# Mutating a minibinder against an HNH motif protein

The target is an HNH endonuclease signature motif containing protein from Mycobacteriales.

Target sequence: MVGAVNEKECRRIVIERSEGYCERCGNGSMAVTMDHRKPRSQLGKWEPANISALCGHGTIGCHSWKEHNPRDAAELGFRVWSYQDPREVPVFRRGVWVVLDNEGGFTLA

Starting binder sequence: VIPYEPLDEAGSLFYVQLPDGLGVYVYLDRNRSLHVIVDSDDPTDEQMRQLNEFMREIRAEYRRRHA

Predicted complex (target, then binder):
């Protein structure tokens, strides 16, 4: 990949990949937020493989679930630990295990 | 101010800045479902409350135009 995508381009890619639905539960009526699988505090970057669109935010929805249940989130791939590469960690996306790439795609894991 | 004209075309994406500064994208998917994506990874509770009001307003307006 030539260079890292910028934050705005990453958001656009993830919007298109998710089509505005939650990438865990598939909810399409609640607003989604962009969540870093590997947190920015642990050097997680704005790149499509590290971002999941989750419904809700810190107090509601799958975003809240991920924040309050980091061990469960890691088991389902929505939390990526600092030593892992998001492009290599499968995520249980809408009932299917996939590996995300940095171009807006994913493959069955 | 809500720019409702893009809501007539499937695949449309437009950006709105809410009164407290929160940016959101509004996406009309190919199944004519309306989605809101927050342009922040750490919105405040007040920003989320205003977003919920926005969601109700834009969905109601969409239904009224396309009922």
């Amino acid at each position: 990949m030539v260079g890292a995508v910028n934050e705005k381009e990453c958001r656009r890619i993830v919007i298109e990949r998710s089509e505005g639905y939650c990438e865990r539960c598939g909810n399409g009526s609640m607003a989604v937020t962009m969540d870093h699988r590997k947190p920015r505090s642990q050097l997680g970057k704005w790149e499509p493989a590290n971002i999941s669109a989750l419904c809700g935010h810190g107090t509601i929805g799958c975003h809240s679930w991920k924040e309050h249940n980091p061990r469960d989130a890691a088991e389902l791939g929505f939390r990526v630990w600092s030593y892992q590469d998001p492009r290599e960690v499968p995520v249980f996306r809408r009932g299917v295990w996939v590996v995300l790439d940095n171009e807006g795609g994913f493959t069955l894991a | 101010v809500i720019p409702y004209e893009p809501l007539d075309e499937a695949g449309s994406l437009f950006y709105v800045q809410l009164p407290d500064g929160l940016g959101v994208y509004v996406y009309l998917d190919r199944n004519r479902s309306l989605h809101v994506i927050v342009d922040s990874d750490d919105p405040t509770d007040e920003q989320m409350r205003q977003l919920n009001e926005f969601m109700r307003e834009i969905r109601a307006e969409y239904r009224r135009r396309h009922a």

Every binding verdict here is computed from predicted structures, and nothing is measured.

## H to S at position 35

With H to S at position 35, the mutant's predicted binding underperforms the starting design. H35, on the binder's third strand, lies against target G20, Y21 and G28 and hydrogen-bonds to both glycine backbones. The mutant cannot be placed reliably on the target, perhaps because serine is too short to span this loop surface. The starting design remains the parent, the best design so far and the base for the next mutant.

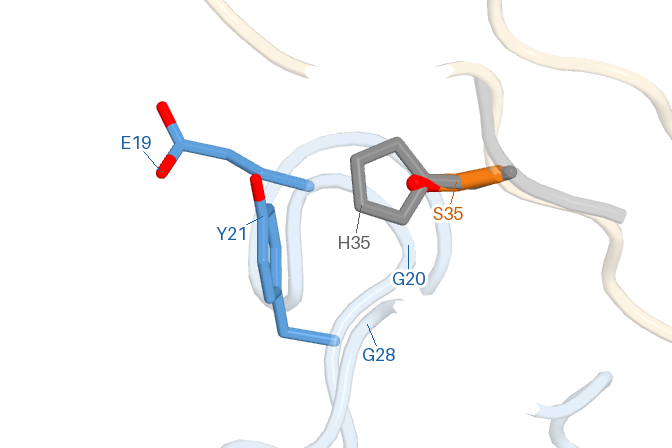
H to S at position 35, with the old side chain gray, the new one orange and target E19, G20, Y21 and G28 blue. Here and below, any dashes link polar atoms that lie close in one sampled model; the text follows the consensus of the predictions, so the two can differ.

## D to E at position 41

If D to E at position 41 is introduced, the computed verdict is improvement. Binder D41, in a loop, forms a salt bridge with target R40. E41 keeps it, adds a hydrogen bond to target H36 and rests against target W46, while binder P43 gains contact with target T33. The extra methylene probably gives the same charge a more useful reach. This mutant becomes the parent.

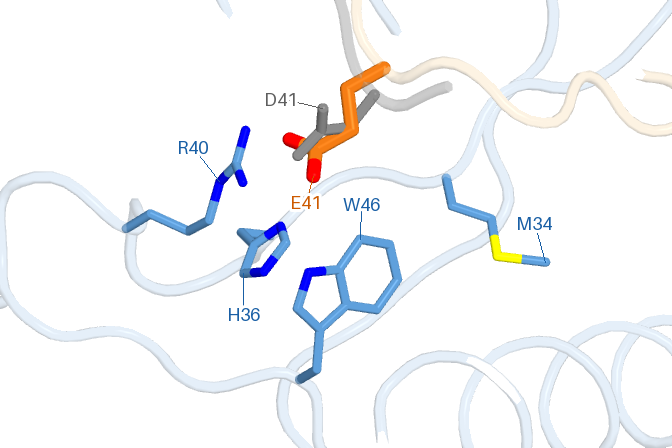
D to E at position 41, beside target M34, H36, R40 and W46.

## D to H at position 42

The mutant with D to H at position 42 is predicted to bind about as strongly as the parent. Binder D42 has no steady partner, whereas H42 hydrogen-bonds to target E67. Next door, E41 loses its packing against target W46, which may cancel the gain. D42 stays.

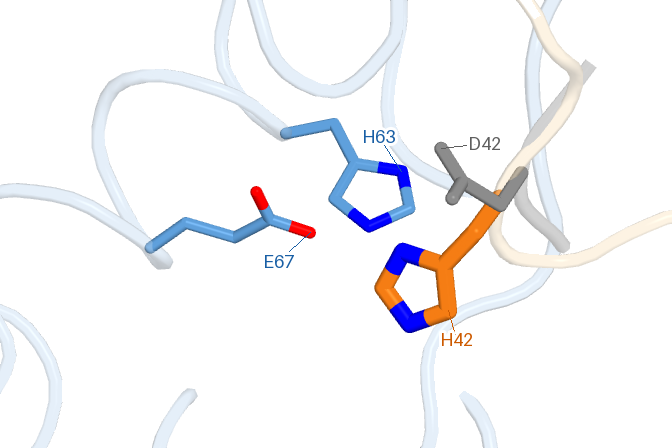
D to H at position 42, near target H63 and E67.

## M to H at position 48

Carrying M to H at position 48, the design is modelled as much the same binder as the parent. M48, on the binder's helix, leans on target H57, and histidine adds a hydrogen bond to that contact. Elsewhere, binder H35 trades target G28 for the E19 backbone, and binder V38 loses its packing on target T33. Gains and losses seem to balance, and the mutation is set aside.

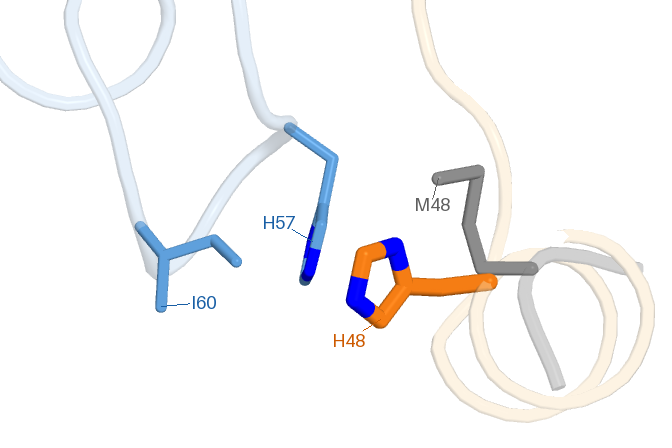
M to H at position 48, with target H57 and I60.

## L to M at position 13, Y to N at position 27

With L to M at position 13 and Y to N at position 27, predicted binding falls far below the parent's. Binder L13, on the first strand, touches target I15, and binder Y27, on the second, lies against target E19. No dependable complex emerges for the mutant. Losing the broad aromatic ring is a plausible cause, but the two effects cannot be separated. Both mutations are dropped.

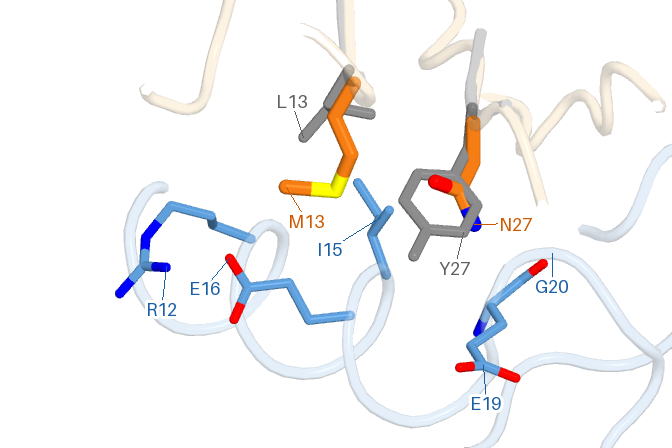
Y to N at position 27 and L to M at position 13, facing target R12, I15, E16, E19 and G20.

## D to F at position 29

Introducing D to F at position 29 is predicted to impair binding. D29, on the binder's second strand, hydrogen-bonds to target Y21. A phenylalanine side chain is bulkier and cannot make that bond, which may be why the mutant's placement is uncertain. The parent keeps D29.

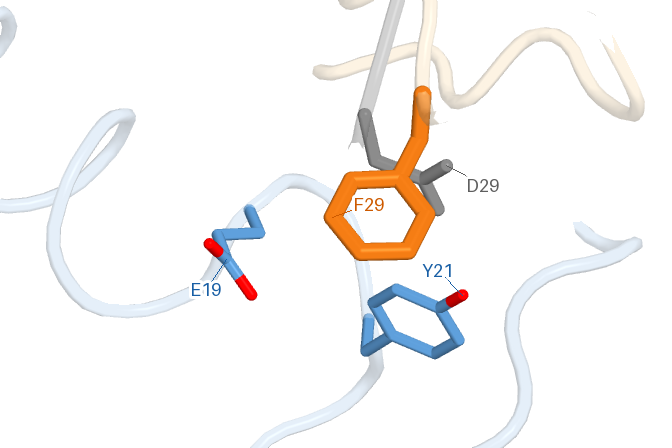
D to F at position 29, next to target E19 and Y21.

## V to F at position 38

The mutant with V to F at position 38 is expected to bind far less strongly. Binder V38 pairs backbone to backbone with target V32 and touches target T33, joining a strand from each protein. The mutant has no convincing bound arrangement. Compact, branched valine suits strands, and a large ring may crowd this junction. V38 stays.

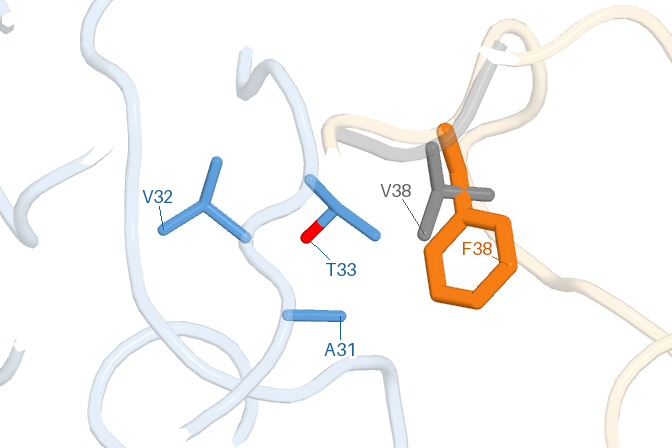
V to F at position 38, along target A31, V32 and T33.

## S to I at position 33, D to E at position 39

Carrying S to I at position 33 and D to E at position 39, the design is predicted to be a far stronger binder. Binder residue 33 only grazes target Y21 either way. In the binder's loop, the D39 salt bridge to target R11 gives way to a backbone hydrogen bond between E39 and R11.

Binder L13 also gains target R12, binder E41 gains a backbone hydrogen bond with target H57, and binder H35 shifts from target G28 to the E19 backbone, while binder M55 leaves target A31. This suggests a broad resettling that cannot be credited to either mutation alone. Both enter the parent.

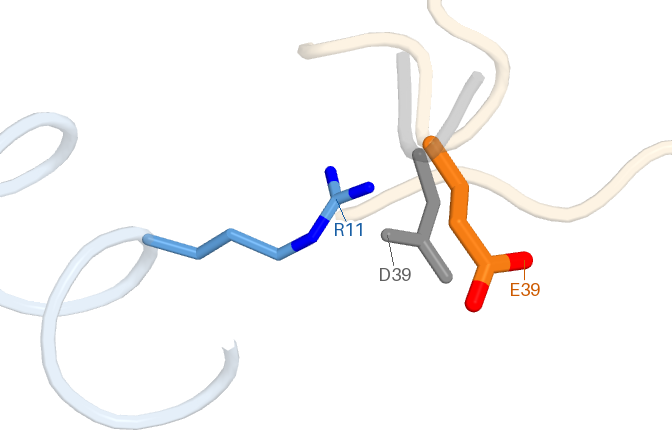
D to E at position 39, beside target R11.

## Y to W at position 27

With Y to W at position 27, modelled binding greatly underperforms the parent. Binder Y27 now lies across target I15 and E19, whereas the mutant finds no trustworthy position. An aromatic ring alone appears insufficient, and the larger indole may not fit where tyrosine does. Y27 is retained.

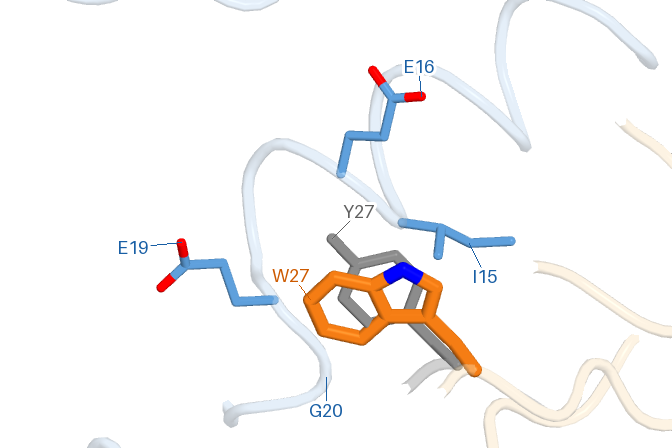
Y to W at position 27, with target I15, E16, E19 and G20.

## P to D at position 43

If P to D at position 43 is introduced, the computed verdict is severe impairment. Binder P43 touches target T33 and H57 and makes a backbone hydrogen bond with H57. D43 keeps only the H57 packing, and binder E41 and D42 lose their hold on that histidine, though binder M55 regains target A31. Proline's rigid ring probably shapes the whole loop for this surface. P43 stays.

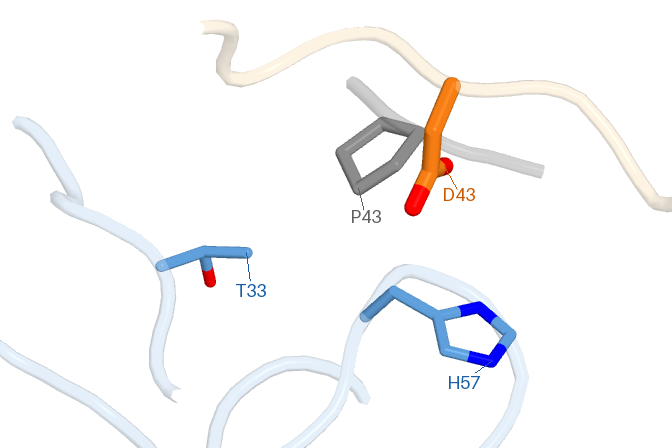
P to D at position 43, near target T33 and H57.

## M to F at position 48

The mutant with M to F at position 48 is predicted to bind about as strongly as the parent. Binder M48 meets target A31, G56 and H57; the ring gives up H57 and adds target M30 and T33. Binder D45 meanwhile loses its hydrogen bonds and packing with target T59, possibly offsetting the wider coverage. The parent is unchanged.

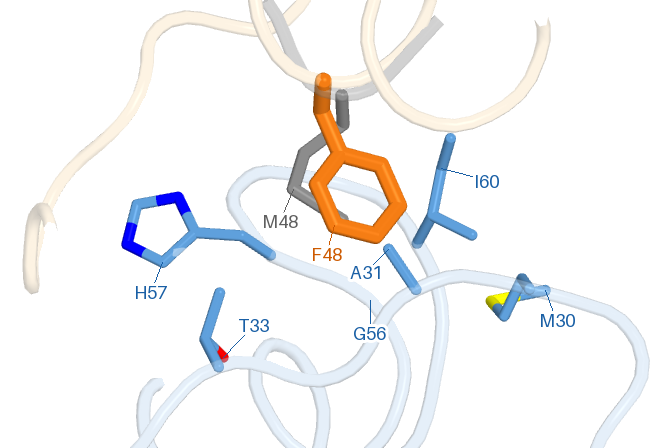
M to F at position 48, among target M30, A31, T33, G56, H57 and I60.

## R to Q at position 59

Carrying R to Q at position 59, the binder is computed to be little different from the parent. R59, on its helix, hydrogen-bonds to the backbone of target G28, while the shorter glutamine makes no lasting contact. Binder D29 and H35 gain packing on target Y21 and G28, respectively. The arginine's bond seems dispensable or compensated, and the mutation is not kept.

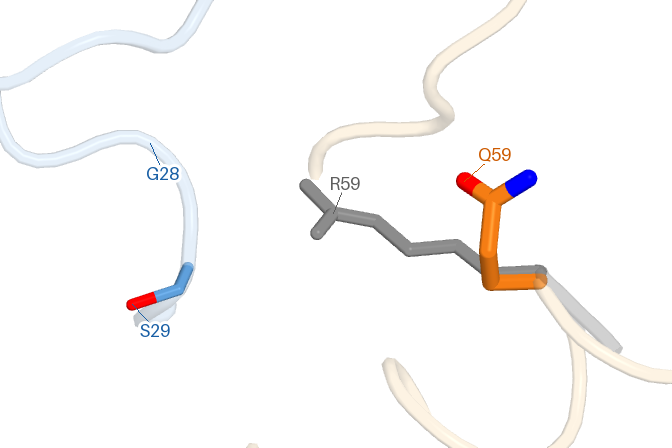
R to Q at position 59, near target G28 and S29.

## H to D at position 35

With H to D at position 35, predicted binding falls far short of the parent's. Binder H35 covers target E19, G20 and Y21 and hydrogen-bonds to the first two backbones. The mutant's docking is unresolved. Like serine, aspartate lacks the ring and its reach, and its charge may also be repelled by target E19. H35 stays.

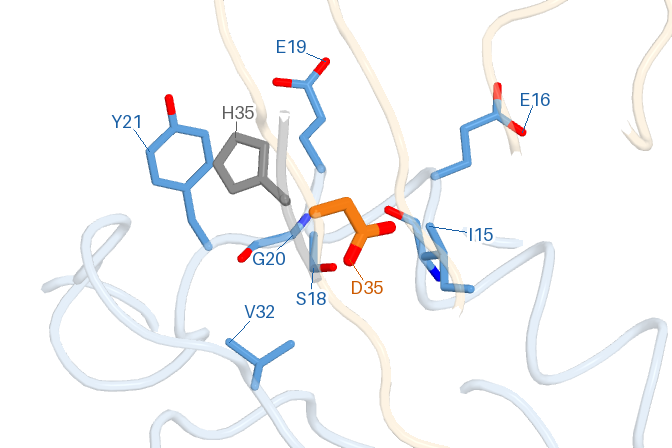
H to D at position 35, laid onto the parent's pose, with target I15, E16, S18, E19, G20, Y21 and V32.

## Y to R at position 27

Introducing Y to R at position 27 is predicted to impair binding sharply. Binder R27 still touches target E19 and bonds to its backbone, but loses tyrosine's contact with target I15. Binder L13 also leaves target R12 and I15, binder Y25 leaves target R11, and binder D42 nears the like-charged target E67. A new polar bond apparently cannot replace packing along the target helix. Y27 remains.

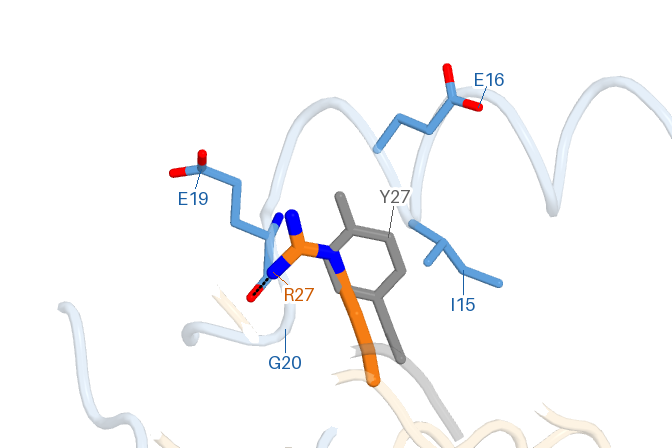
Y to R at position 27, facing target I15, E16, E19 and G20.

## M to H at position 48, alongside I33 and E39

The mutant with M to H at position 48 is now predicted to bind more strongly. Histidine keeps methionine's contacts with target G56 and H57 and exchanges target A31 for M30. Farther away, binder Y27 gains target E16 and binder D29 settles against target E19 and Y21, although the binder's loop loses hydrogen bonds to target H57 and packing on T33.

The same mutation is neutral in the earlier parent, so its benefit appears to depend on the changes at positions 33 and 39. H48 is carried forward.

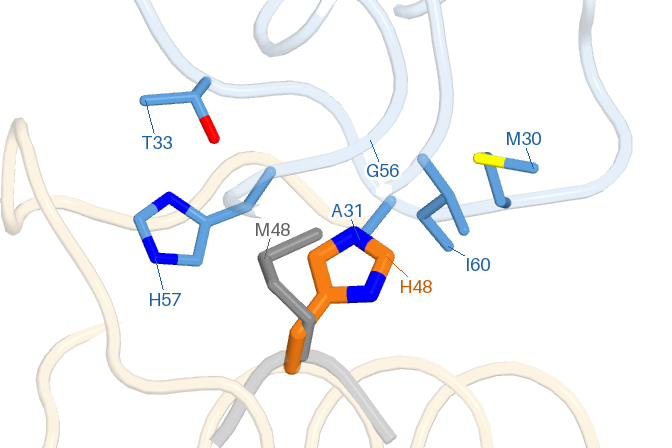
M to H at position 48, among target M30, A31, T33, G56, H57 and I60.

## V to L at position 38, F to L at position 54

Carrying V to L at position 38 and F to L at position 54, the design is modelled as a far weaker binder. L38 preserves valine's contacts with target V32 and T33, and binder residue 54 has no steady target partner in either form. Binder D29 loses target E19 and Y21, but contacts at the mutated sites do not explain the drop. Neither mutation is kept.

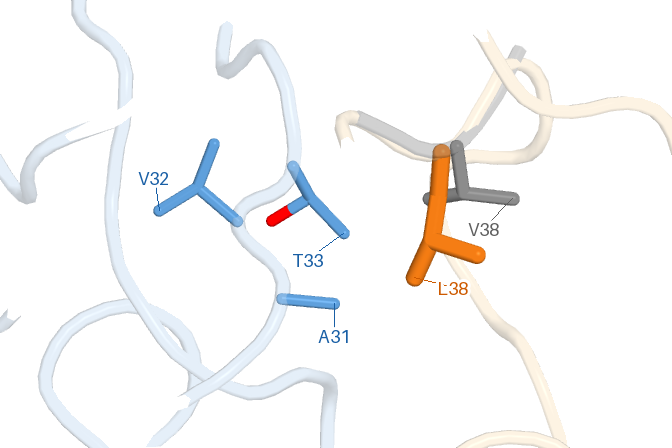
V to L at position 38, along target A31, V32 and T33.

## P to R at position 43, D to N at position 45

With P to R at position 43 and D to N at position 45, predicted binding greatly underperforms the parent. Binder R43 keeps target H57 and adds a hydrogen bond to T33, while binder residue 45 still only brushes the target. Among other shifts, binder E39 swaps its backbone bond with target R11 for a salt bridge, and binder D29 loses packing on target E19 and Y21. Lost proline rigidity may again matter, though it is not isolated here. Both are discarded.

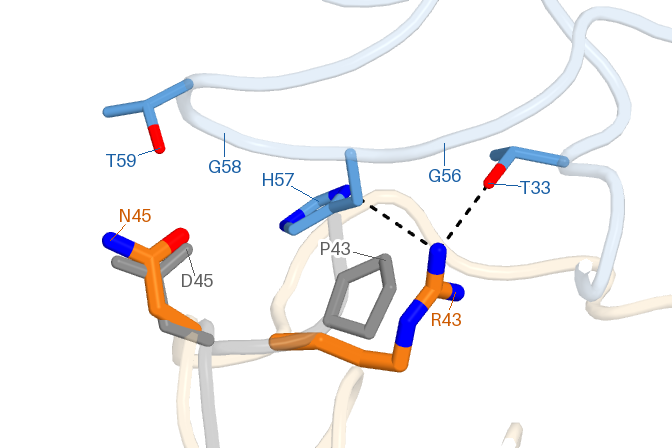
P to R at position 43 and D to N at position 45, with target T33, G56, H57, G58 and T59.

## E to Q at position 41, M to Q at position 55

If E to Q at position 41 and M to Q at position 55 are introduced, the computed verdict is a large impairment. Binder Q41 retains target H36 and W46 and bonds to the target M34 backbone, but the salt bridge to target R40 becomes a hydrogen bond. Binder Q55 replaces packing on target S29 and M30 with a bond to the S29 backbone. Lost charge, lost nonpolar contact or both could be responsible. The parent stands.

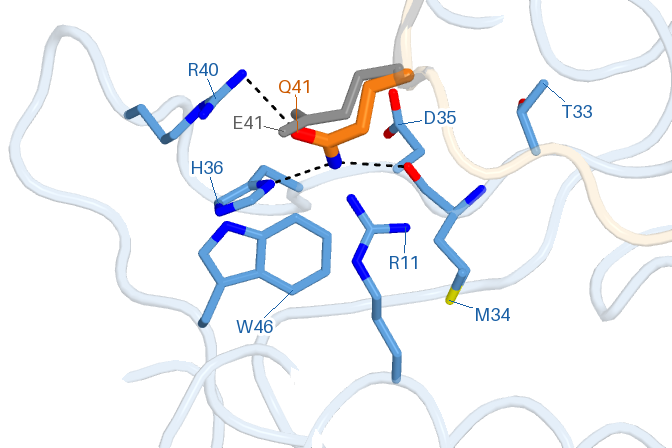
E to Q at position 41, with target R11, T33, M34, D35, H36, R40 and W46.

## I to E at position 33, L to I at position 51

The mutant with I to E at position 33 and L to I at position 51 is expected to bind less strongly. Binder residue 33 loses its faint touch on target Y21, and binder I51 only skims target A31, where leucine packs. Binder Y27 and D29 lose some packing too, and binder D8 approaches the like-charged target E16. Either mutation could contribute, and neither is adopted.

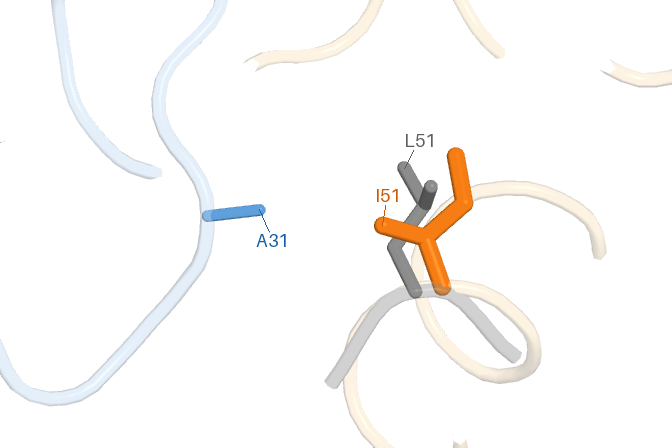
L to I at position 51, beside target A31.

## The resulting design and what the target favors

The best design combines S to I at position 33, D to E at positions 39 and 41, and M to H at position 48. It is predicted to bind far better than the start, with a confidently modelled interface.

Final binder sequence: VIPYEPLDEAGSLFYVQLPDGLGVYVYLDRNRILHVIVESEDPTDEQHRQLNEFMREIRAEYRRRHA

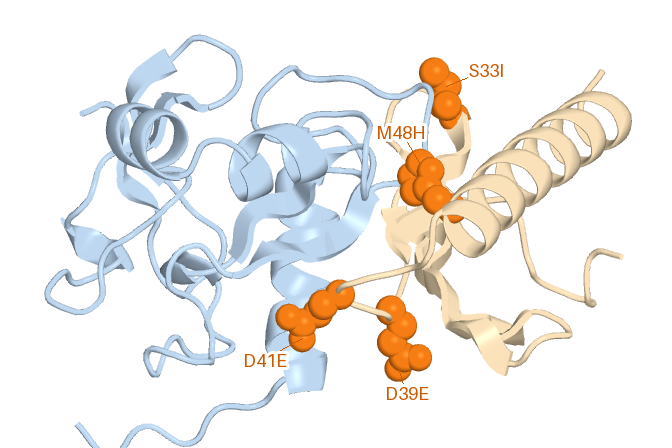
The final complex, with the target pale blue, the binder pale orange and side chains that differ from the start as orange spheres.

The predictions favor a binder strand that pairs with target V32 through V36 and V38, with compact valine at 38. Beside it, binder L13, Y25, Y27 and I37 cover target I15 with nonpolar surface, while binder H35 and D29 hydrogen-bond to target G20 and Y21. In the binder's loop, they favor a long acidic side chain at 41, reaching target H36, R40 and W46, and proline at 43 against target H57. Binder I33 and E39 are supported as a pair, and H48 helps in their company.

Binder positions 42, 48 and 59 tolerate the replacements tried. The predictions disfavor short polar residues at 35, phenylalanine at 29 or 38, and tryptophan or arginine at 27. They also disfavor giving up P43 and, less certainly, the charge at 41 or the nonpolar packing of L51 and M55.